# Editing a minibinder against a DUF2383 domain-containing protein

The target was a DUF2383 domain-containing protein from Rhodanobacteraceae.

Target sequence: MALATQPLYNALIRRSIDLQRLCQLAAQQVVEPGLRVVLLENAAALELFVLDLQMELSARGGRPATTGRWRGPLQRRLASWWARGMPLKDTQWIRLLSRREAVLVRHFEEAMALAPIDTAQCLRRLASRLQAIHLDMGMLAGVPH

Starting binder: MRRRRRIAKVQLRRIKRSLREVEANPPSPSEMKRLYKRLKEFFRVLRKNGGDAETVREALRLMRRFRRLYERYRRRR

Backbone model:
Amino acid sequence: MALATQPLYNALIRRSIDLQRLCQLAAQQVVEPGLRVVLLENAAALELFVLDLQMELSARGGRPATTGRWRGPLQRRLASWWARGMPLKDTQWIRLLSRREAVLVRHFEEAMALAPIDTAQCLRRLASRLQAIHLDMGMLAGVPH
Amino acid sequence: MRRRRRIAKVQLRRIKRSLREVEANPPSPSEMKRLYKRLKEFFRVLRKNGGDAETVREALRLMRRFRRLYERYRRRR
């Protein structure tokens, strides 16, 4: 059971690490002070979210991923290049983060569908925390709920 | 809708949630002080930027609610 769930959790963990890093980068780059506060809060929440995912896998006997950098060095390079060479406006940061959040939510949904019921219930509780962040980002983007 | 207004609404909702959590389970005095400083700074920025009347009124209600909570908490300690 635990070993069979390790690839499932680690796919989510690596993607969650990538999102957390992107959110930290966005917080450093945005202009509006209130937006910076929201994004810093999101980055902190995602850091705890990643830790909780890692702890859940460890409790199940698996070995959690600790970094996503090897999985997405090109993606991170492109994001950094975009921010430096063609700086994103605050609205573009909001939309980018919201899109990446939506992708991660879908991966959680897919993982829950494939997982045993106890794992799916755990993932659902974690996913609700991510959905709360995503709801806020949708509000910032002006998207109806 | 202006981006600042949407940001303020998100911040206000998060502050409300934090206050409910603190009311249910009071944190350390240093965390109470940190929350209060955050609320004061939010209100200062909201007033400076000309926040709409509804948002300002709600922020004031939260400040009064926090002050009552903090005074109650301090007296119990």

All structures and binding effects described here were computed, not measured.

## Step 1: R3I + R38K

In the binder's first helix, R3 lay against target T91; in its second, R38 formed a salt bridge with target E41. The edited design ranked higher and became the baseline. I3 packed against target I94, and K38 kept the bridge. The new hydrophobic pairing may have helped, though neither edit was tested alone.

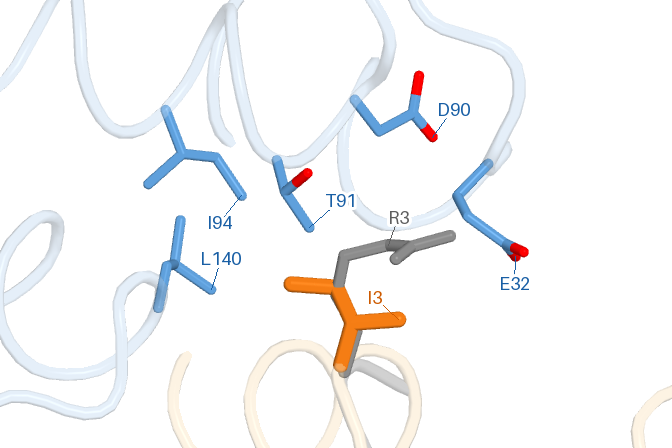
R3I near target T91, I94 and L140, with the old side chain gray, the new one orange and target residues blue. Dashes in these pictures mark polar contacts in a single prediction; only those that persist from model to model count as bonds in the text.

## Step 2: I3L + Q11D + E21D

Along the first helix, I3 touched target I94, Q11 touched target G34, and E21 had no lasting partner. Predicted binding was greatly reduced. L3 kept its contact and D21 made none, but D11 sat near target E41, making charge repulsion the likeliest cause.

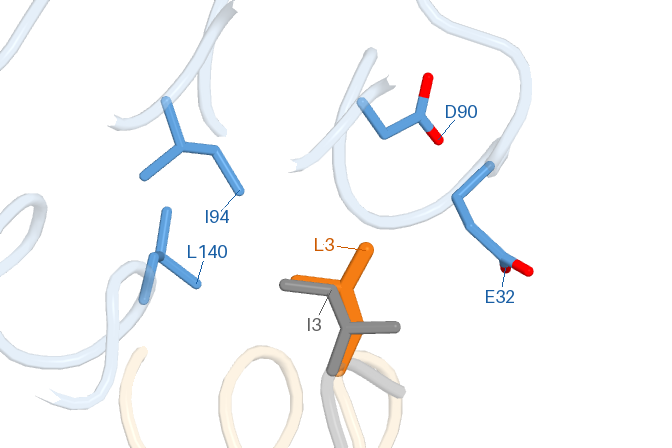
I3L near target E32, I94 and L140.

## Step 3: R13K + R14K

Both first-helix arginines formed salt bridges with target D136. R13 also touched target M139, while R14 bridged to target E41 and hydrogen-bonded to target N42 and the V38 backbone. The double lysine variant was a poorer predicted binder. Most contacts survived, but K14 lost the backbone bond and the E41 bridge, perhaps because lysine's compact tip spans fewer partners.

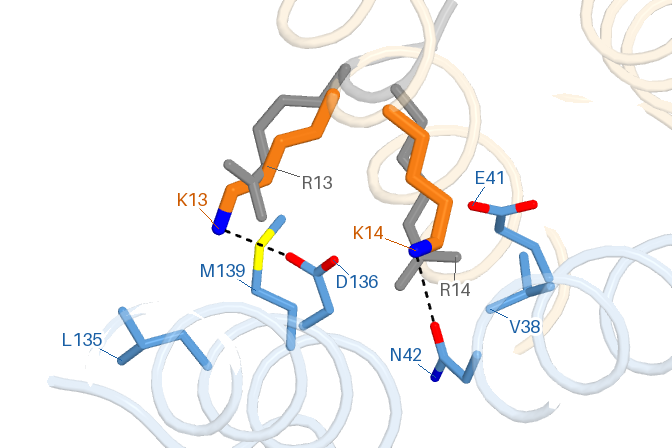
R13K + R14K beside target V38, E41, N42, D136 and M139.

## Step 4: I3F + Q11E + V45M

Binder I3 and Q11 met target I94 and G34, respectively; V45, in the second helix, had no stable contact. This combination ranked lower. F3 reached target E32, L35, D90, T91 and I94, E11 stayed against G34, and M45 found no partner. These contacts do not explain the drop, although E11 added negative charge facing an acidic surface.

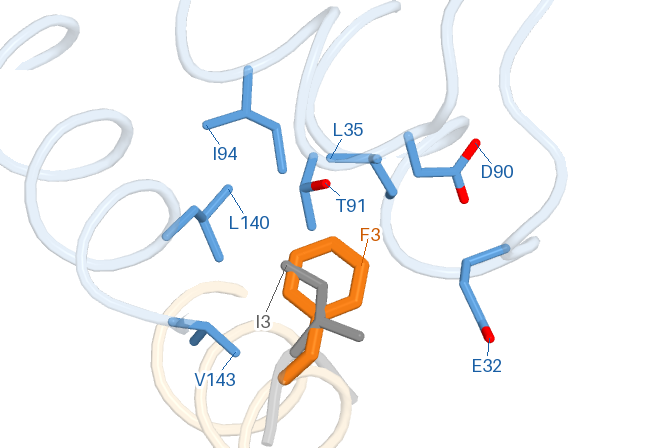
I3F among target E32, L35, D90, T91 and I94.

## Step 5: R4N + R14V

Binder R4, early in the first helix, formed a salt bridge with target E32, and R14 held its polar network around target V38, E41, N42 and D136. The result was a much poorer predicted binder. N4 lost E32, and V14 merely rested against E41. Valine's side chain cannot hydrogen-bond, a likely handicap here, and a new bridge from binder R17 to target D136 did not compensate.

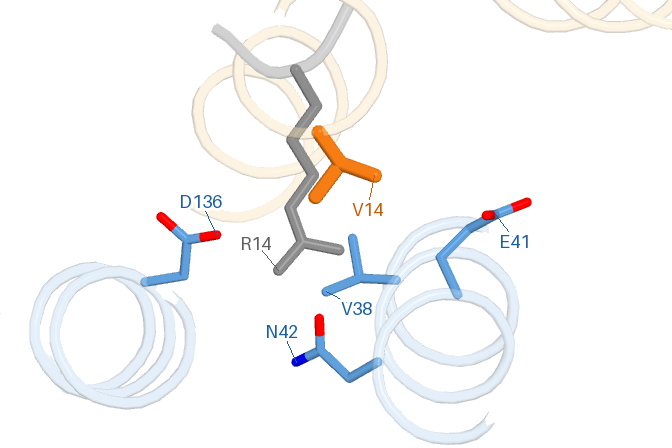
R14V facing target V38, E41, N42 and D136.

## Step 6: R6K + R14Q + L39H

In the first helix, R6 touched target L140 and G142 and hydrogen-bonded to the L140 backbone, while R14 had its polar network. Second-helix L39 had no regular partner. Predicted binding improved, and all three edits were carried forward.

Q14 kept the hydrogen bonds to target N42 and the V38 backbone and packed against V38 and E41, while binder R17 bridged to target D136. K6 and H39 only grazed the target. Binder I3 shifted to target L140, and Q11 to target V37. Glutamine plausibly fitted more snugly while preserving the hydrogen bonds, but its contribution was not isolated.

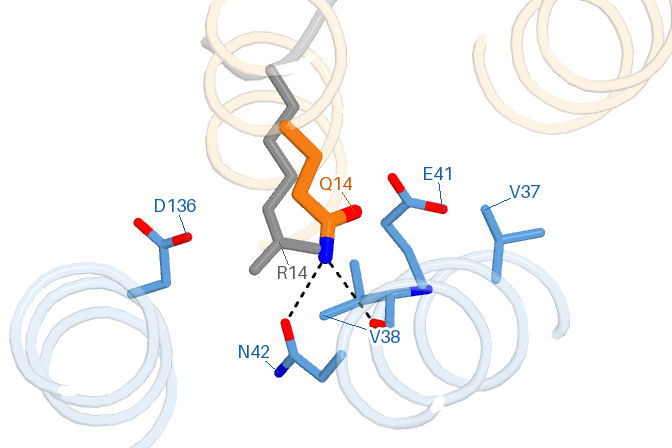
R14Q beside target V38, E41, N42 and D136.

## Step 7: K38R + F42N

On the second helix, K38 bridged to target E41, and F42 lay against target V37 and E41. This pair gave a better predicted binder, the new baseline. R38 kept the bridge and added packing against E41. Binder N42 still touched V37 and now hydrogen-bonded to E41, suggesting that an amide suited this carboxylate better than a nonpolar ring did.

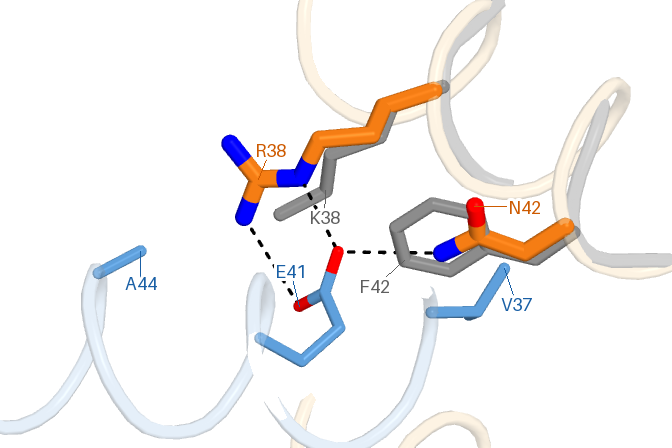
K38R + F42N near target V37, E41 and A44.

## Step 8: R4M + R17D

Binder R4 paired with target E32; farther along the same helix, R17 touched target A132 and bridged to D136. The variant ranked far lower. It could not be placed reliably on the target, so its contacts are unknown. Both bridging charges were gone, and aspartate at position 17 may have repelled D136.

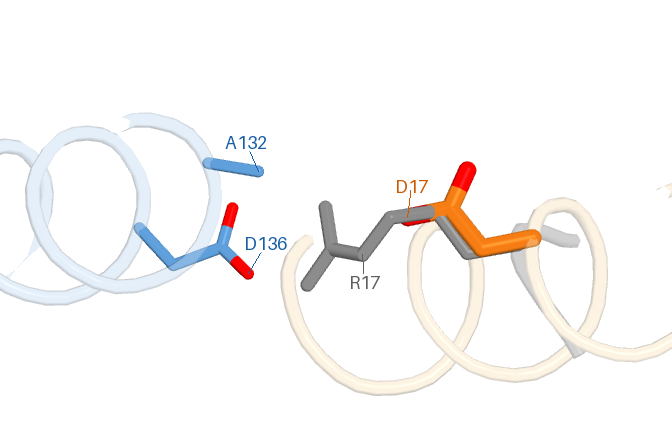
R17D near target A132 and D136, with the variant laid onto the baseline pose.

## Step 9: I7L + Q14V

Binder I7 nestled against target G34, L35 and L140, while Q14 hydrogen-bonded to target N42 and the V38 backbone. Predicted binding fell sharply. L7 kept its neighbours and added target E32, but V14 retained only contact with target E41. As in step 5, the missing hydrogen bonds were the main suspect.

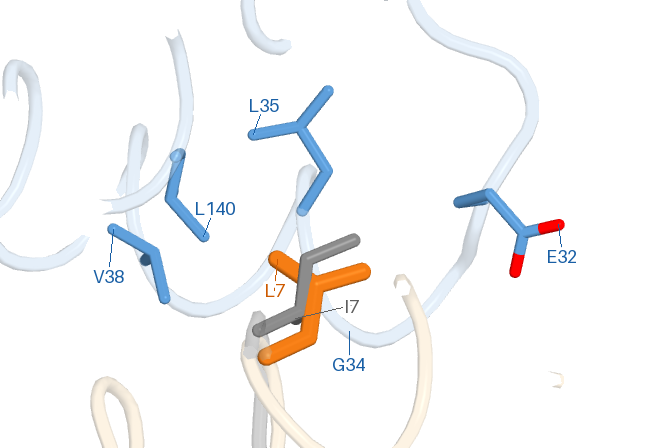
I7L among target G34, L35, V38 and L140.

## Step 10: R4K + Q14E

These edits replaced R4, the partner of target E32, and Q14, which bonded to target V38 and N42. The design was a far poorer predicted binder. It adopted another pose, in which neither new residue held a contact. Glutamate resembles glutamine in shape, but it cannot donate the same hydrogen bonds and was probably unwelcome between target E41 and D136.

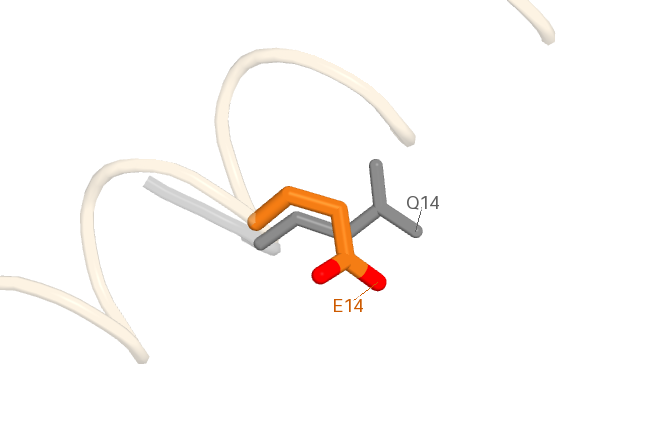
Q14E with the old binder laid onto the new pose and no target residue near enough to draw.

## Step 11: R13H + R38K

Binder R13 bridged to target D136 and touched M139, while binder R38 paired with target E41. Predicted binding was essentially unchanged, so the baseline stayed. H13 hydrogen-bonded to D136, and K38 preserved the E41 contacts. A suitable polar partner for each acid seemed sufficient.

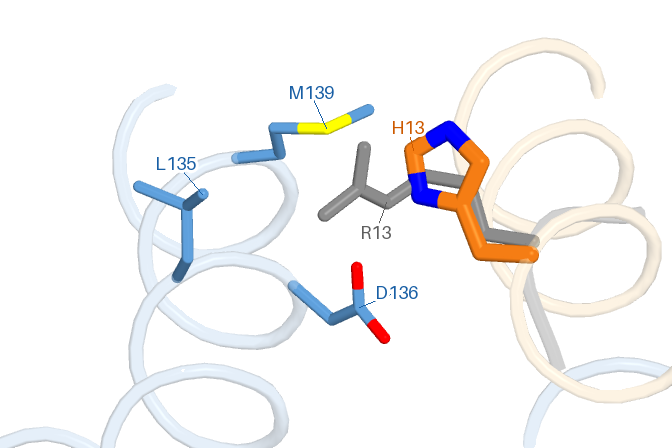
R13H beside target L135, D136 and M139.

## Step 12: R13M + Q14R + N49E

Binder R13 met target D136 and M139, Q14 bonded to target V38 and N42, and loop residue N49 touched target P33. Together, the edits ranked lower. R14 regained its original network, but M13 kept only M139, and E49 sat close to target E32. The lost bridge, the repulsion or arginine's bulk could each have contributed.

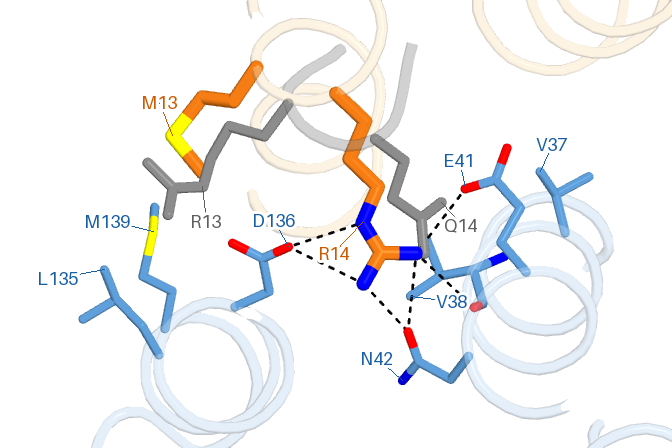
R13M + Q14R facing target V38, E41, N42, D136 and M139.

## Step 13: I3V + R4K

Near the binder's N-terminus, I3 touched target L140 and R4 bridged to target E32. The variant ranked about level with the baseline and was not kept. V3 lost its contact, and K4 touched E32 without bridging. This end of the helix appeared forgiving, which pointed to Q14E as the trouble in step 10.

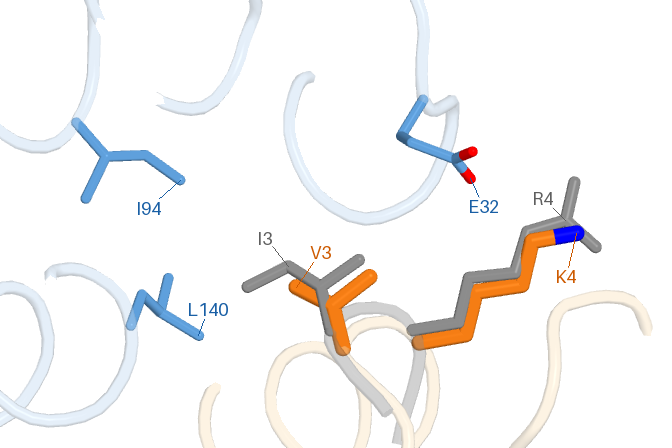
I3V + R4K near target E32, I94 and L140.

## Step 14: V10A + Q14Y + R38M

Binder V10, in the first helix, packed against target V38, D136 and L140. Q14 bonded to target V38 and N42, and R38 bridged to target E41. Predicted binding was severely reduced. No trustworthy pose emerged; reduced packing, a bulky ring at position 14 and the lost charge were all possible causes.

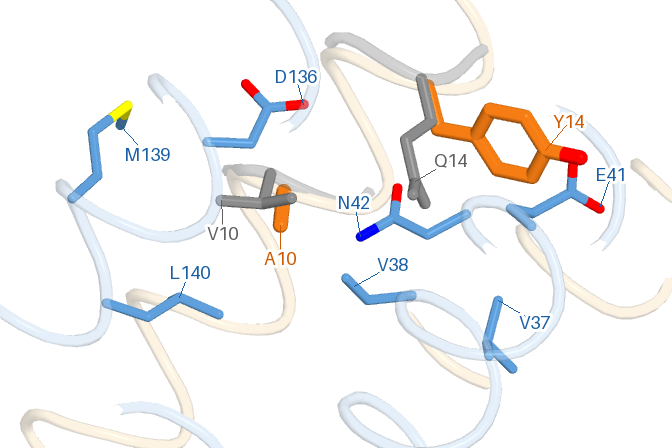
V10A + Q14Y near target V38, E41, N42, D136 and L140, with the variant laid onto the baseline pose.

## Step 15: V10I + Q11N + Q14E

Binder V10 sat against target V38, D136 and L140, Q11 touched target V37, and Q14 made its two hydrogen bonds. This design ranked much lower. The binder changed pose: I10 met target G34 and V37, N11 bonded to target E32 and the G34 backbone, and E14 touched target P33. The echo of step 10 again implicated glutamate at position 14.

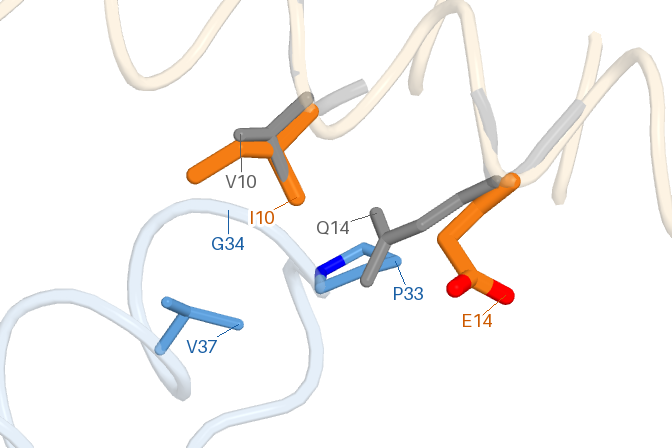
V10I + Q14E near target P33, G34 and V37, with the old binder laid onto the new pose.

## Step 16: R4V + R17L + R38K

Binder R4, R17 and R38 formed salt bridges with target E32, D136 and E41, respectively. Predicted binding hardly moved, and the baseline stood. V4 only brushed E32, L17 lost contact, and K38 kept its bridge. With binder R13 still at D136, two bridges seemed dispensable, so step 8 more likely reflected the added negative charge.

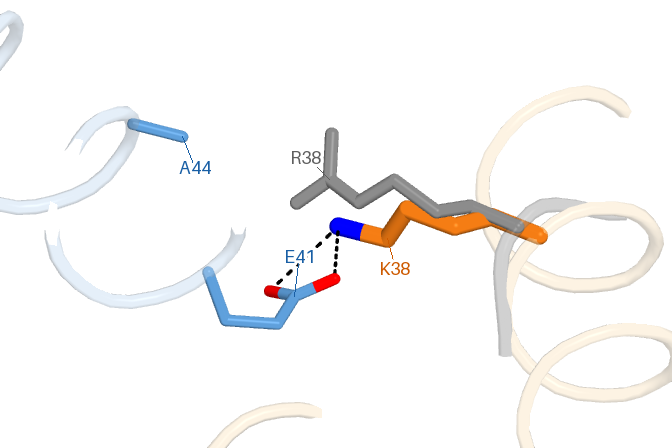
R38K beside target E41 and A44.

## Step 17: I7E + R13E + H39Y

Binder I7 packed against target G34, L35 and L140, R13 met target D136 and M139, and H39 skimmed target E41. The variant was a poorer predicted binder. Its pose shifted, leaving all three new residues without lasting contacts. Glutamate probably suited neither the hydrophobic patch nor the neighbourhood of D136.

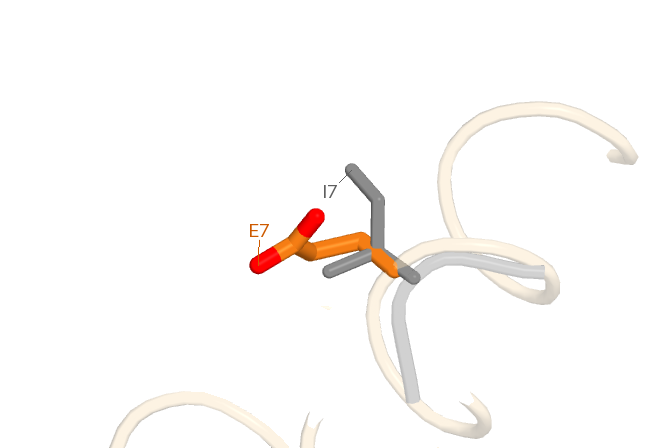
I7E with the old binder laid onto the new pose and no target residue near enough to draw.

## What the target wants

The best design came from step 7 and carried R3I + R6K + R14Q + L39H + F42N, with position 38 back at arginine. It ranked far higher than the start and had a confidently predicted interface.

Final binder: MRIRRKIAKVQLRQIKRSLREVEANPPSPSEMKRLYKRHKENFRVLRKNGGDAETVREALRLMRRFRRLYERYRRRR

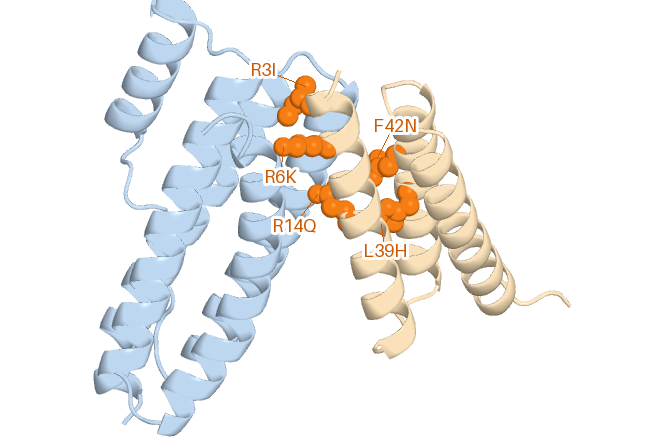
The final complex, with the target pale blue, the binder pale orange and side chains that differ from the start as orange spheres.

The predictions favor a first helix with aliphatic residues, I7 and V10, covering target G34, L35, V38 and L140. Beside them, binder position 14 needs a hydrogen-bonding side chain that reaches target N42 and the V38 backbone; glutamine featured in the best designs.

Around that centre, they favor positive or hydrogen-bonding partners for the target's acids: arginine or histidine at binder position 13 for D136, and arginine or lysine at 38 plus asparagine at 42 for E41. Binder positions 3, 4 and 17 tolerated some loss of contact.

The main things to avoid are valine or tyrosine at position 14 and acidic residues facing the target. Every design that placed an acid at binder position 7, 11, 13, 14, 17 or 49 ranked lower, although each carried other edits too.